Nanobody variants against PKHD-type hydroxylase PsycPRwf_1523

The target was the Fe2OG dioxygenase domain of the PKHD-type hydroxylase PsycPRwf_1523 from Psychrobacter sp.

Target sequence: VIMPPLFSAYQLGQGYGMHVDNALQTHPDSKQLMRTDLSLTLFLNNPADYEGGELVISDEYGEHSIKLSAGDAVLYPSTSLHRVNTVTSGQRLAMVTWVQS

Starting nanobody (VHH), numbered sequentially along the chain: EVQLVESGGGLVQPGGSLRLSCAASGFTVGSSLMGWFRQAPGQEREFVAWISGGNGDTYYSDSAKGRFTISRDNAKNTVYLQMNSLKPEDTGVYFCAKLSLNYRYIRAYISWGQGTQVTVSS

Here is the predicted structure of the unmutated complex.
Amino acid sequence: VIMPPLFSAYQLGQGYGMHVDNALQTHPDSKQLMRTDLSLTLFLNNPADYEGGELVISDEYGEHSIKLSAGDAVLYPSTSLHRVNTVTSGQRLAMVTWVQS
Amino acid sequence: EVQLVESGGGLVQPGGSLRLSCAASGFTVGSSLMGWFRQAPGQEREFVAWISGGNGDTYYSDSAKGRFTISRDNAKNTVYLQMNSLKPEDTGVYFCAKLSLNYRYIRAYISWGQGTQVTVSS
């Protein structure tokens, strides 16, 4: 089961601080509570289109900085600490959703 | 297997309109996250529009807002991109896209069609 996506646009000076995603969310279509095991980010514009805006995932082995090409996606555990670094130029476009495995 | 076959591209003058179609097989369009990307020569592929499975919420790039409309026909298992007020900057190959998941390997990726050429010039 996959949640409907949320579109994310970060402009100059915007980012998102270190956090974990909710373990449970209400699915907007079914109105049922859904376990959100995995977080998904689909990159919608290319790394050269903006500065900053890296998805940084922190785990037991350190931080992993992710900035993929438009059309590429990453899945990671929703319980992982992560952030989006501040965008210092351009605009970061991404789509985020959650997956119950 | 997932197959996406685009059609409806062509040559059009600035200000003109085109409607692209993406005929899908191997999955149900109405329950899938579907979209359009485009690629001009020498450029990287860029996002145009997405439509969510279920309720069909739509999302557009800044360049597409107000001019392009993504839609679907679940009975025909087909996604459309209506393109109005076309500009030379819209020239490129337009690709149908489906978000795909591989639960075995915990991977997400886009399944792409072969593309349809759109050329906007006088």

Every structure and effect on binding described here was predicted by a model, so each is a plausible estimate and none is a measurement.

1. The first change was Y59W, in the binder's CDR2. Tyr59 had hydrogen-bonded to the backbone of target Pro5 and rested against target Phe7. The change was computed to be neutral, and the starting design remained the incumbent, the best design so far. Trp59 lay against both residues without the hydrogen bond, suggesting that the bond was dispensable or that the broader ring made up for it.

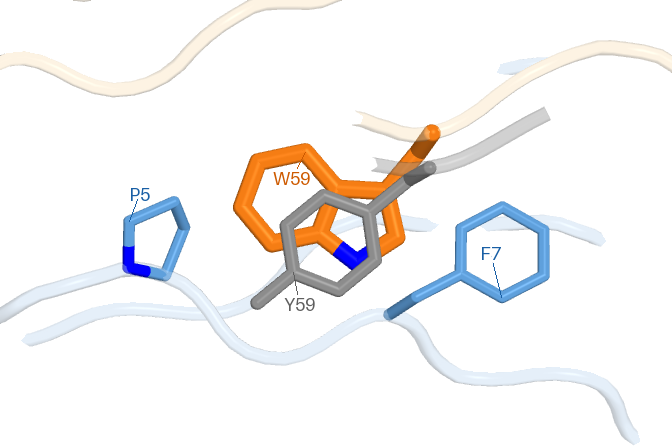
Y59W beside target Pro5 and Phe7, with the old side chain in gray, the new one in orange and target residues in blue. Only one of the repeated predictions is pictured each time, with dashes for its possible hydrogen bonds; the text goes by what most predictions agree on, which may be fewer bonds.

2. G53A added a methyl group to a CDR2 glycine that only grazed target Asp29. The computed effect was negligible, and the incumbent stayed. Ala53 made no consistent contact with the target, so the methyl probably had little to act on.

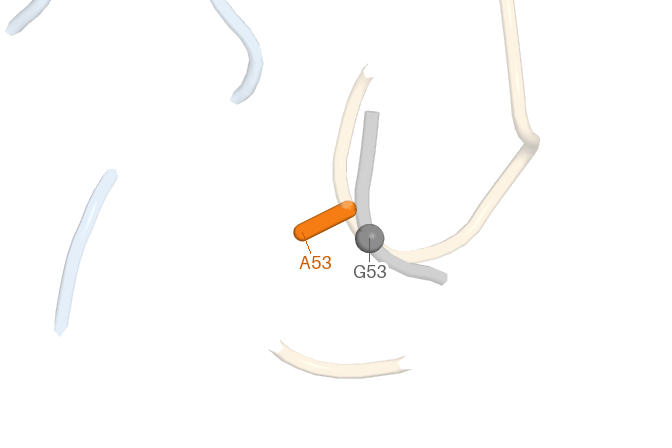
G53A, with no target residue near enough to be drawn.

3. I106M put a flexible, unbranched side chain in CDR3, where Ile106 had touched target Leu38 and Leu75. The variant was computed to be level with the incumbent and was not kept. Met106 retained only the Leu38 contact, but one nonpolar side chain apparently served about as well as the other.

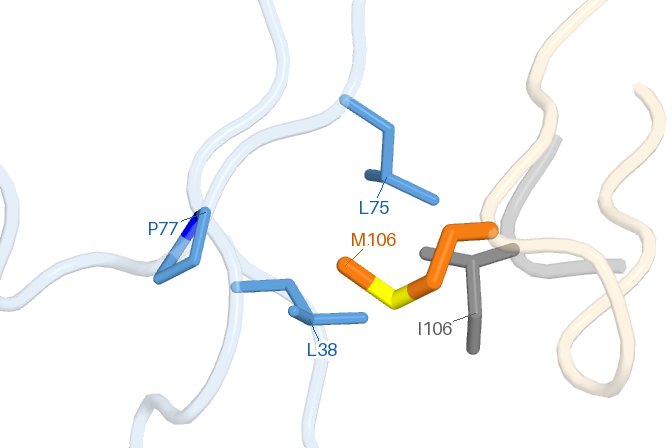
I106M with target Leu38, Leu75 and Pro77.

4. L99K replaced the CDR3 leucine that sat against target Leu40. This was computed to be strongly unfavorable and was dropped. The model could not place the variant reliably, leaving its contacts unknown. A likely cause was the cost of taking lysine's charged tip out of water and setting it against a nonpolar surface.

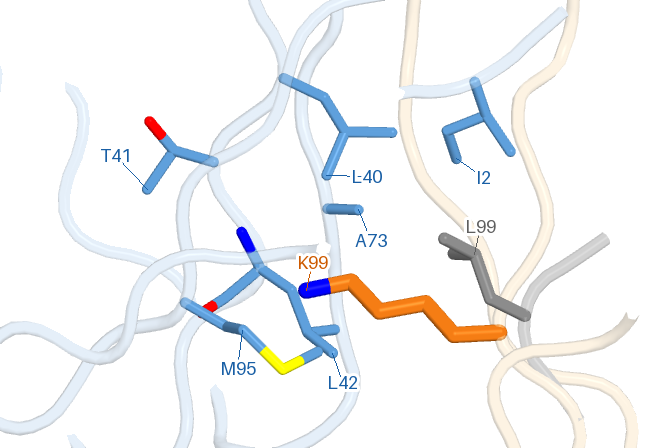
L99K overlaid on the incumbent's pose, with target Leu40, Leu42, Ala73 and Met95.

5. A108F introduced an aromatic ring in CDR3, where the methyl of Ala108 had met target Leu40 and Leu75. The change was computed to be unfavorable, so alanine stayed. No dependable binding pose emerged. Phenylalanine is chemically well matched to leucines, which pointed to its size as the probable difficulty.

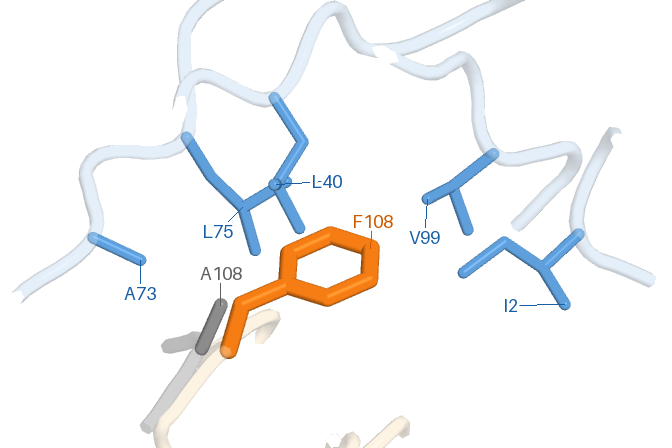
A108F superimposed on the incumbent's pose, near target Leu40, Ala73 and Leu75.

6. Y103W exchanged one CDR3 aromatic for another at a position touching target Val99 and Ser101. The computed result was unfavorable, and the incumbent was retained. The variant's placement was too uncertain for contacts to explain this. The wider indole may have fitted poorly, or the tyrosine hydroxyl may have suited the partly polar surroundings.

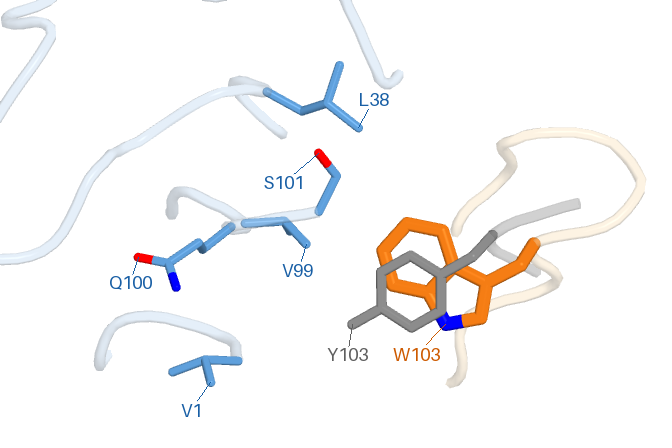
Y103W with target Leu38, Val99, Gln100 and Ser101.

7. L33W enlarged the CDR1 residue that lay against target Pro5 and Met95. It was computed to make no appreciable difference and was not carried forward. Trp33 touched the same partners, while binder Leu99 lost its contact with target Leu40. The site seemed able to hold a larger hydrophobic group without gaining from it.

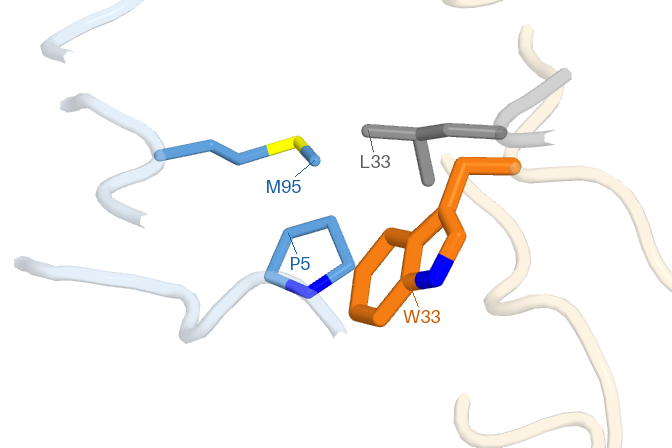
L33W next to target Pro5 and Met95.

8. A108H placed an imidazole at the binder alanine that touched target Leu40 and Leu75. This step was computed to be strongly unfavorable and was set aside. The model gave no trustworthy arrangement of the complex. Histidine fared worse than phenylalanine had, plausibly because it combined extra bulk with polar nitrogens that leucine side chains cannot satisfy.

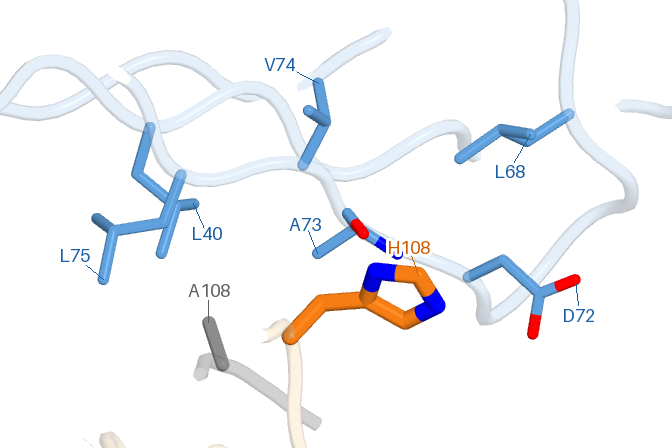
A108H among target Leu40, Ala73, Val74 and Leu75.

9. R107S removed a long, charged CDR3 side chain at a position that only brushed target Leu75. The change was computed to be neutral, leaving the incumbent in place. Ser107 was just as marginally involved, which suggested that neither the reach nor the charge of arginine mattered much.

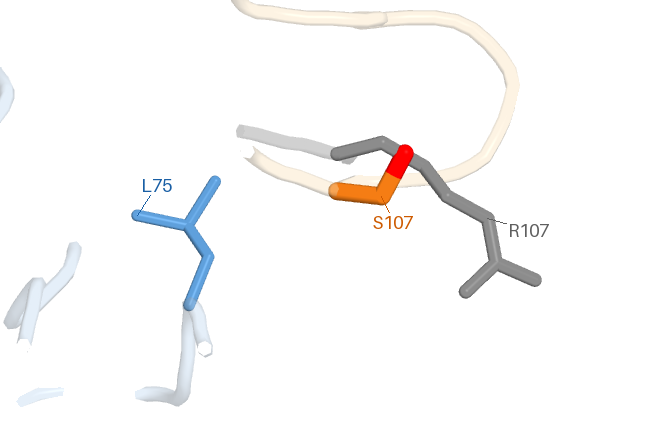
R107S beside target Leu75.

10. L33R brought a positive charge to the CDR1 position where leucine contacted target Pro5 and Met95. The computed effect was strongly unfavorable, and Leu33 was kept. How the variant would sit on the target was unresolved. Since bulky tryptophan had been tolerated, charge against a nonpolar patch was a likelier cause than size.

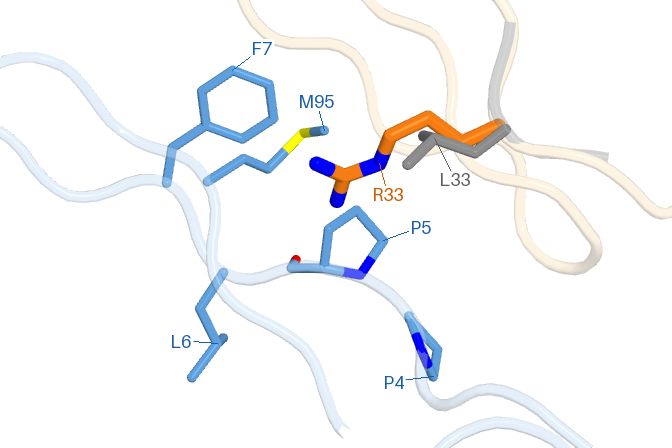
L33R overlaid on the incumbent's pose, with target Pro4, Pro5, Phe7 and Met95.

11. R107N substituted a short amide for the binder arginine at the fringe of target Leu75. Computed to be neither favorable nor unfavorable, it was not adopted. Asn107 still only skimmed Leu75, and neighboring binder Ile106 lost its contact with that leucine. Together with the serine result, this implied that side chain 107 contributed little.

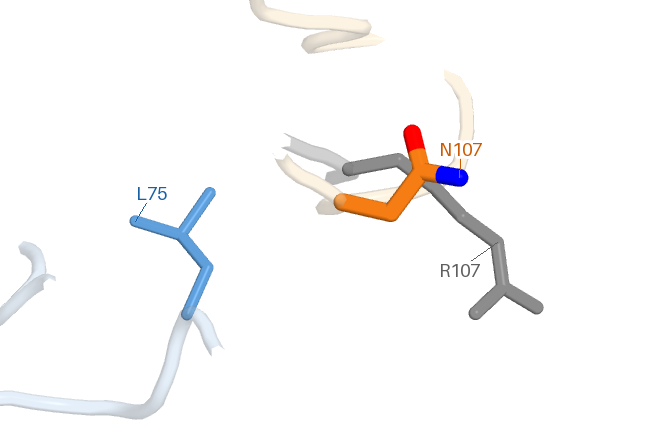
R107N beside target Leu75.

12. I110T put a smaller, hydroxyl-bearing residue in CDR3, where Ile110 had rested against target Leu42 and Gly71. The change was computed to be favorable, and this variant became the incumbent. Thr110 gave up the Leu42 contact and hydrogen-bonded to the backbone of Gly71. Elsewhere, binder Leu101 gained contact with target Leu75, and binder Ala108 with target Ala73. Threonine keeps isoleucine's branching at the beta carbon while offering a partner to the accessible backbone of a glycine, which may have helped the loop settle.

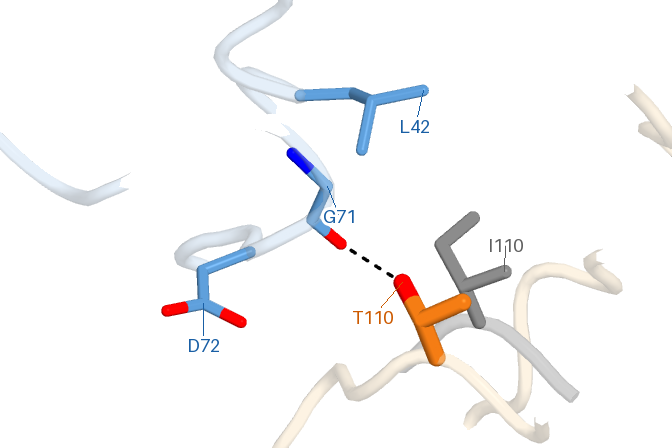
I110T with target Leu42, Gly71 and Asp72.

13. L99I, made on the Thr110 incumbent, moved the branch point of the binder side chain that touched target Leu40. It was computed to be favorable, giving a new incumbent with both changes. Ile99 lay against target Ala73 instead. Binder Asn55 gained a hydrogen bond to target Asp29, and binder Tyr103 reached target Leu38. Binder Leu33 shifted from target Pro5 to Ile2, which binder Leu101 no longer touched. Because the two isomers share size and nonpolar character, the benefit probably came from shape and a small reseating of the loops.

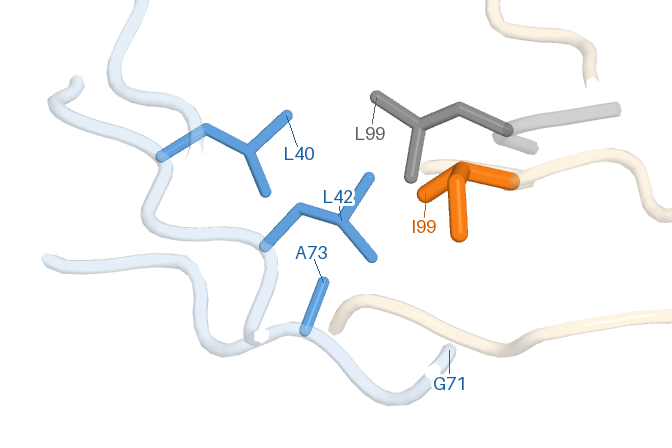
L99I with target Leu40, Leu42, Gly71 and Ala73.

14. T110H swapped in a polar ring for the binder threonine that hydrogen-bonded to the backbone of target Gly71. The outcome was computed to be strongly unfavorable, and threonine stayed. No reliable pose was found. Histidine can form hydrogen bonds too, but it was probably too large to make one so close to the target's main chain.

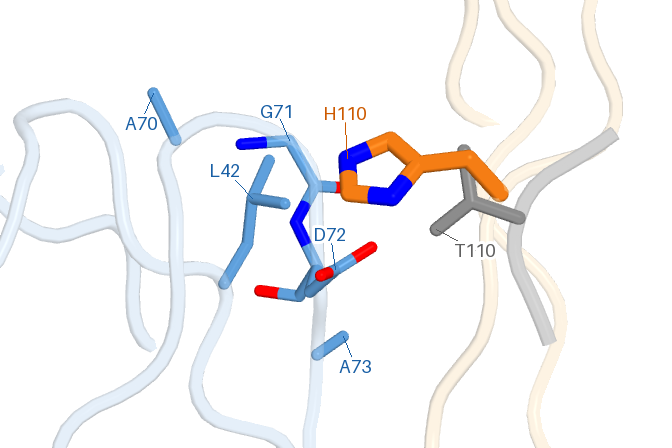
T110H superimposed on the incumbent's pose, near target Leu42, Ala70, Gly71 and Asp72.

15. L33H altered the CDR1 leucine, which now leaned on target Ile2. This was computed to be strongly unfavorable and was discarded. His33 still touched Ile2 and binder Ile99 picked up target Leu40, but the hydrogen bond from binder Asn55 to target Asp29 disappeared. That loss may have contributed, although the tryptophan and arginine results suggested more broadly that position 33 needed a hydrophobic side chain.

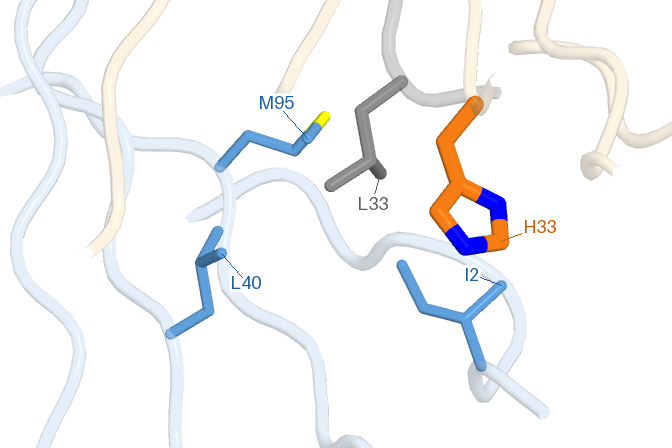
L33H with target Ile2, Leu40 and Met95.

16. A108F was applied to the incumbent carrying L99I/I110T, in which Ala108 contacted target Ala73 and Val74. Here it was computed to be strongly unfavorable, and the incumbent stood. The variant could not be positioned with any certainty. As with the earlier rings at this site, the simplest reading was that the loop ran too near the target strand to admit one.

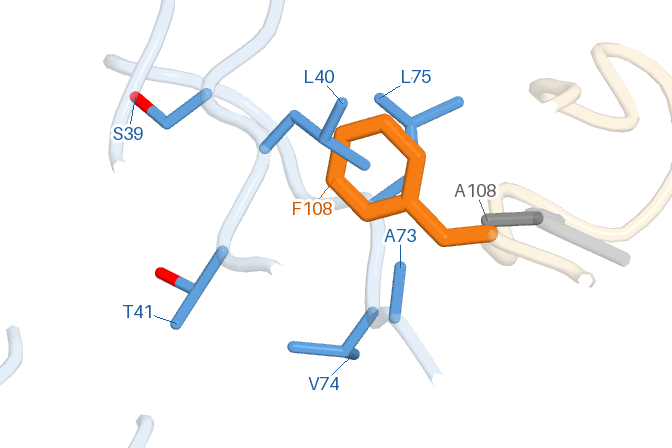
A108F overlaid on the incumbent's pose, with target Leu40, Ala73, Val74 and Leu75.

17. L101R replaced a CDR3 leucine that met target Leu75 and Val99. The computed effect was strongly unfavorable, so leucine was retained. Arg101 lay along target Leu40 and Leu75, leaving Val99, and binder Tyr103 gained contact with Leu75. Contact alone was evidently not enough, probably because these leucines offered nothing to compensate for partly burying a charge.

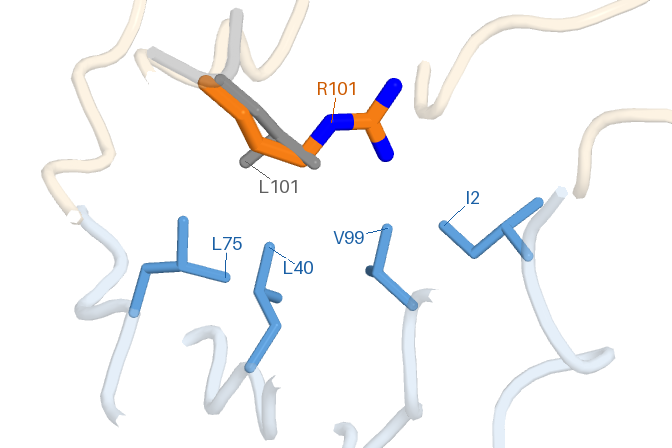
L101R among target Ile2, Leu40, Leu75 and Val99.

18. Y59F removed the hydroxyl from binder Tyr59, which hydrogen-bonded to the backbone of target Pro5 and touched both Pro5 and Phe7. The variant was computed to be on a par with the incumbent and did not replace it. Phe59 kept only the Phe7 contact. All three aromatics tried here shared that contact, so it probably mattered more than the hydrogen bond.

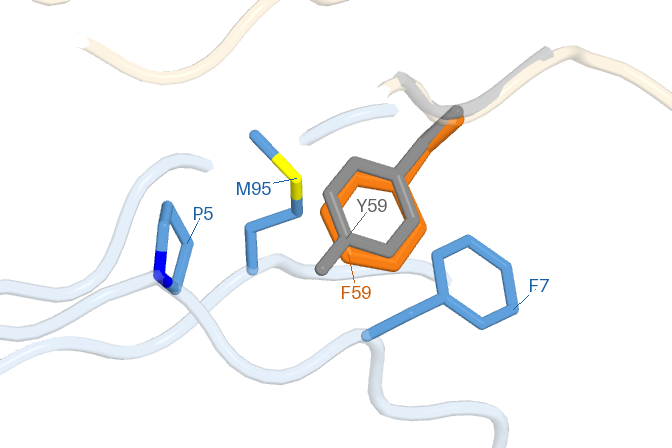
Y59F with target Pro5, Phe7 and Met95.

19. T110K set a long, charged side chain where binder Thr110 hydrogen-bonded to the backbone of target Gly71. The change was computed to be strongly unfavorable and was not kept. The model did not settle on a credible pose. Lysine presumably could not reproduce threonine's short-range bond, and it brought extra length and charge to a site that had already rejected histidine.

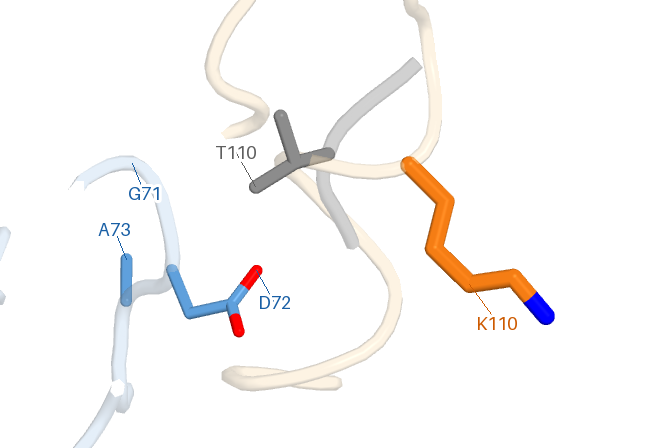
T110K superimposed on the incumbent's pose, near target Gly71, Asp72 and Ala73.

The best design overall was the incumbent from step 13, carrying L99I/I110T. It was computed to be far more favorable than the start, and its interface was predicted with moderate confidence.

Final sequence: EVQLVESGGGLVQPGGSLRLSCAASGFTVGSSLMGWFRQAPGQEREFVAWISGGNGDTYYSDSAKGRFTISRDNAKNTVYLQMNSLKPEDTGVYFCAKISLNYRYIRAYTSWGQGTQVTVSS

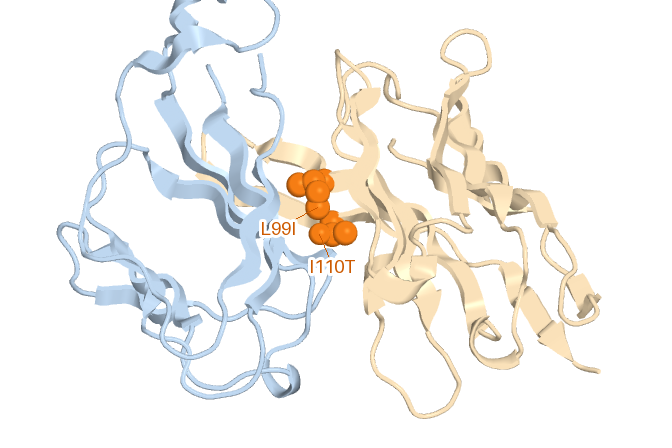
The whole final complex, with the target in pale blue, the binder in pale orange and the side chains changed by L99I/I110T as orange spheres.

Overall, the predictions favored a binder that covered the target's nonpolar strands with well-fitted hydrophobic side chains, largely from CDR3. They preferred isoleucine to leucine at binder position 99, against target Ala73. They also favored Leu101 against target Leu75 and Val99, tyrosine over tryptophan at 103, and a small Ala108 beside target Ala73 and Val74. At binder position 110 they favored compact, polar threonine, hydrogen-bonded to the backbone of target Gly71.

Binder position 33 did best with a hydrophobic residue, either leucine or tryptophan. Position 59 accepted each aromatic tried against target Phe7, position 106 accepted isoleucine or methionine, and the changes at 53 and 107 made little difference. Binder Trp50, Ser52 and Asn55 in CDR2 and framework residues Phe37, Glu44, Arg45, Phe47 and Trp112 also contacted the target but were never varied. For predicted binding, the main things to avoid were positive charge at binder positions 33, 99, 101 and 110, histidine at 33, 108 and 110, and any bulky ring in place of Ala108.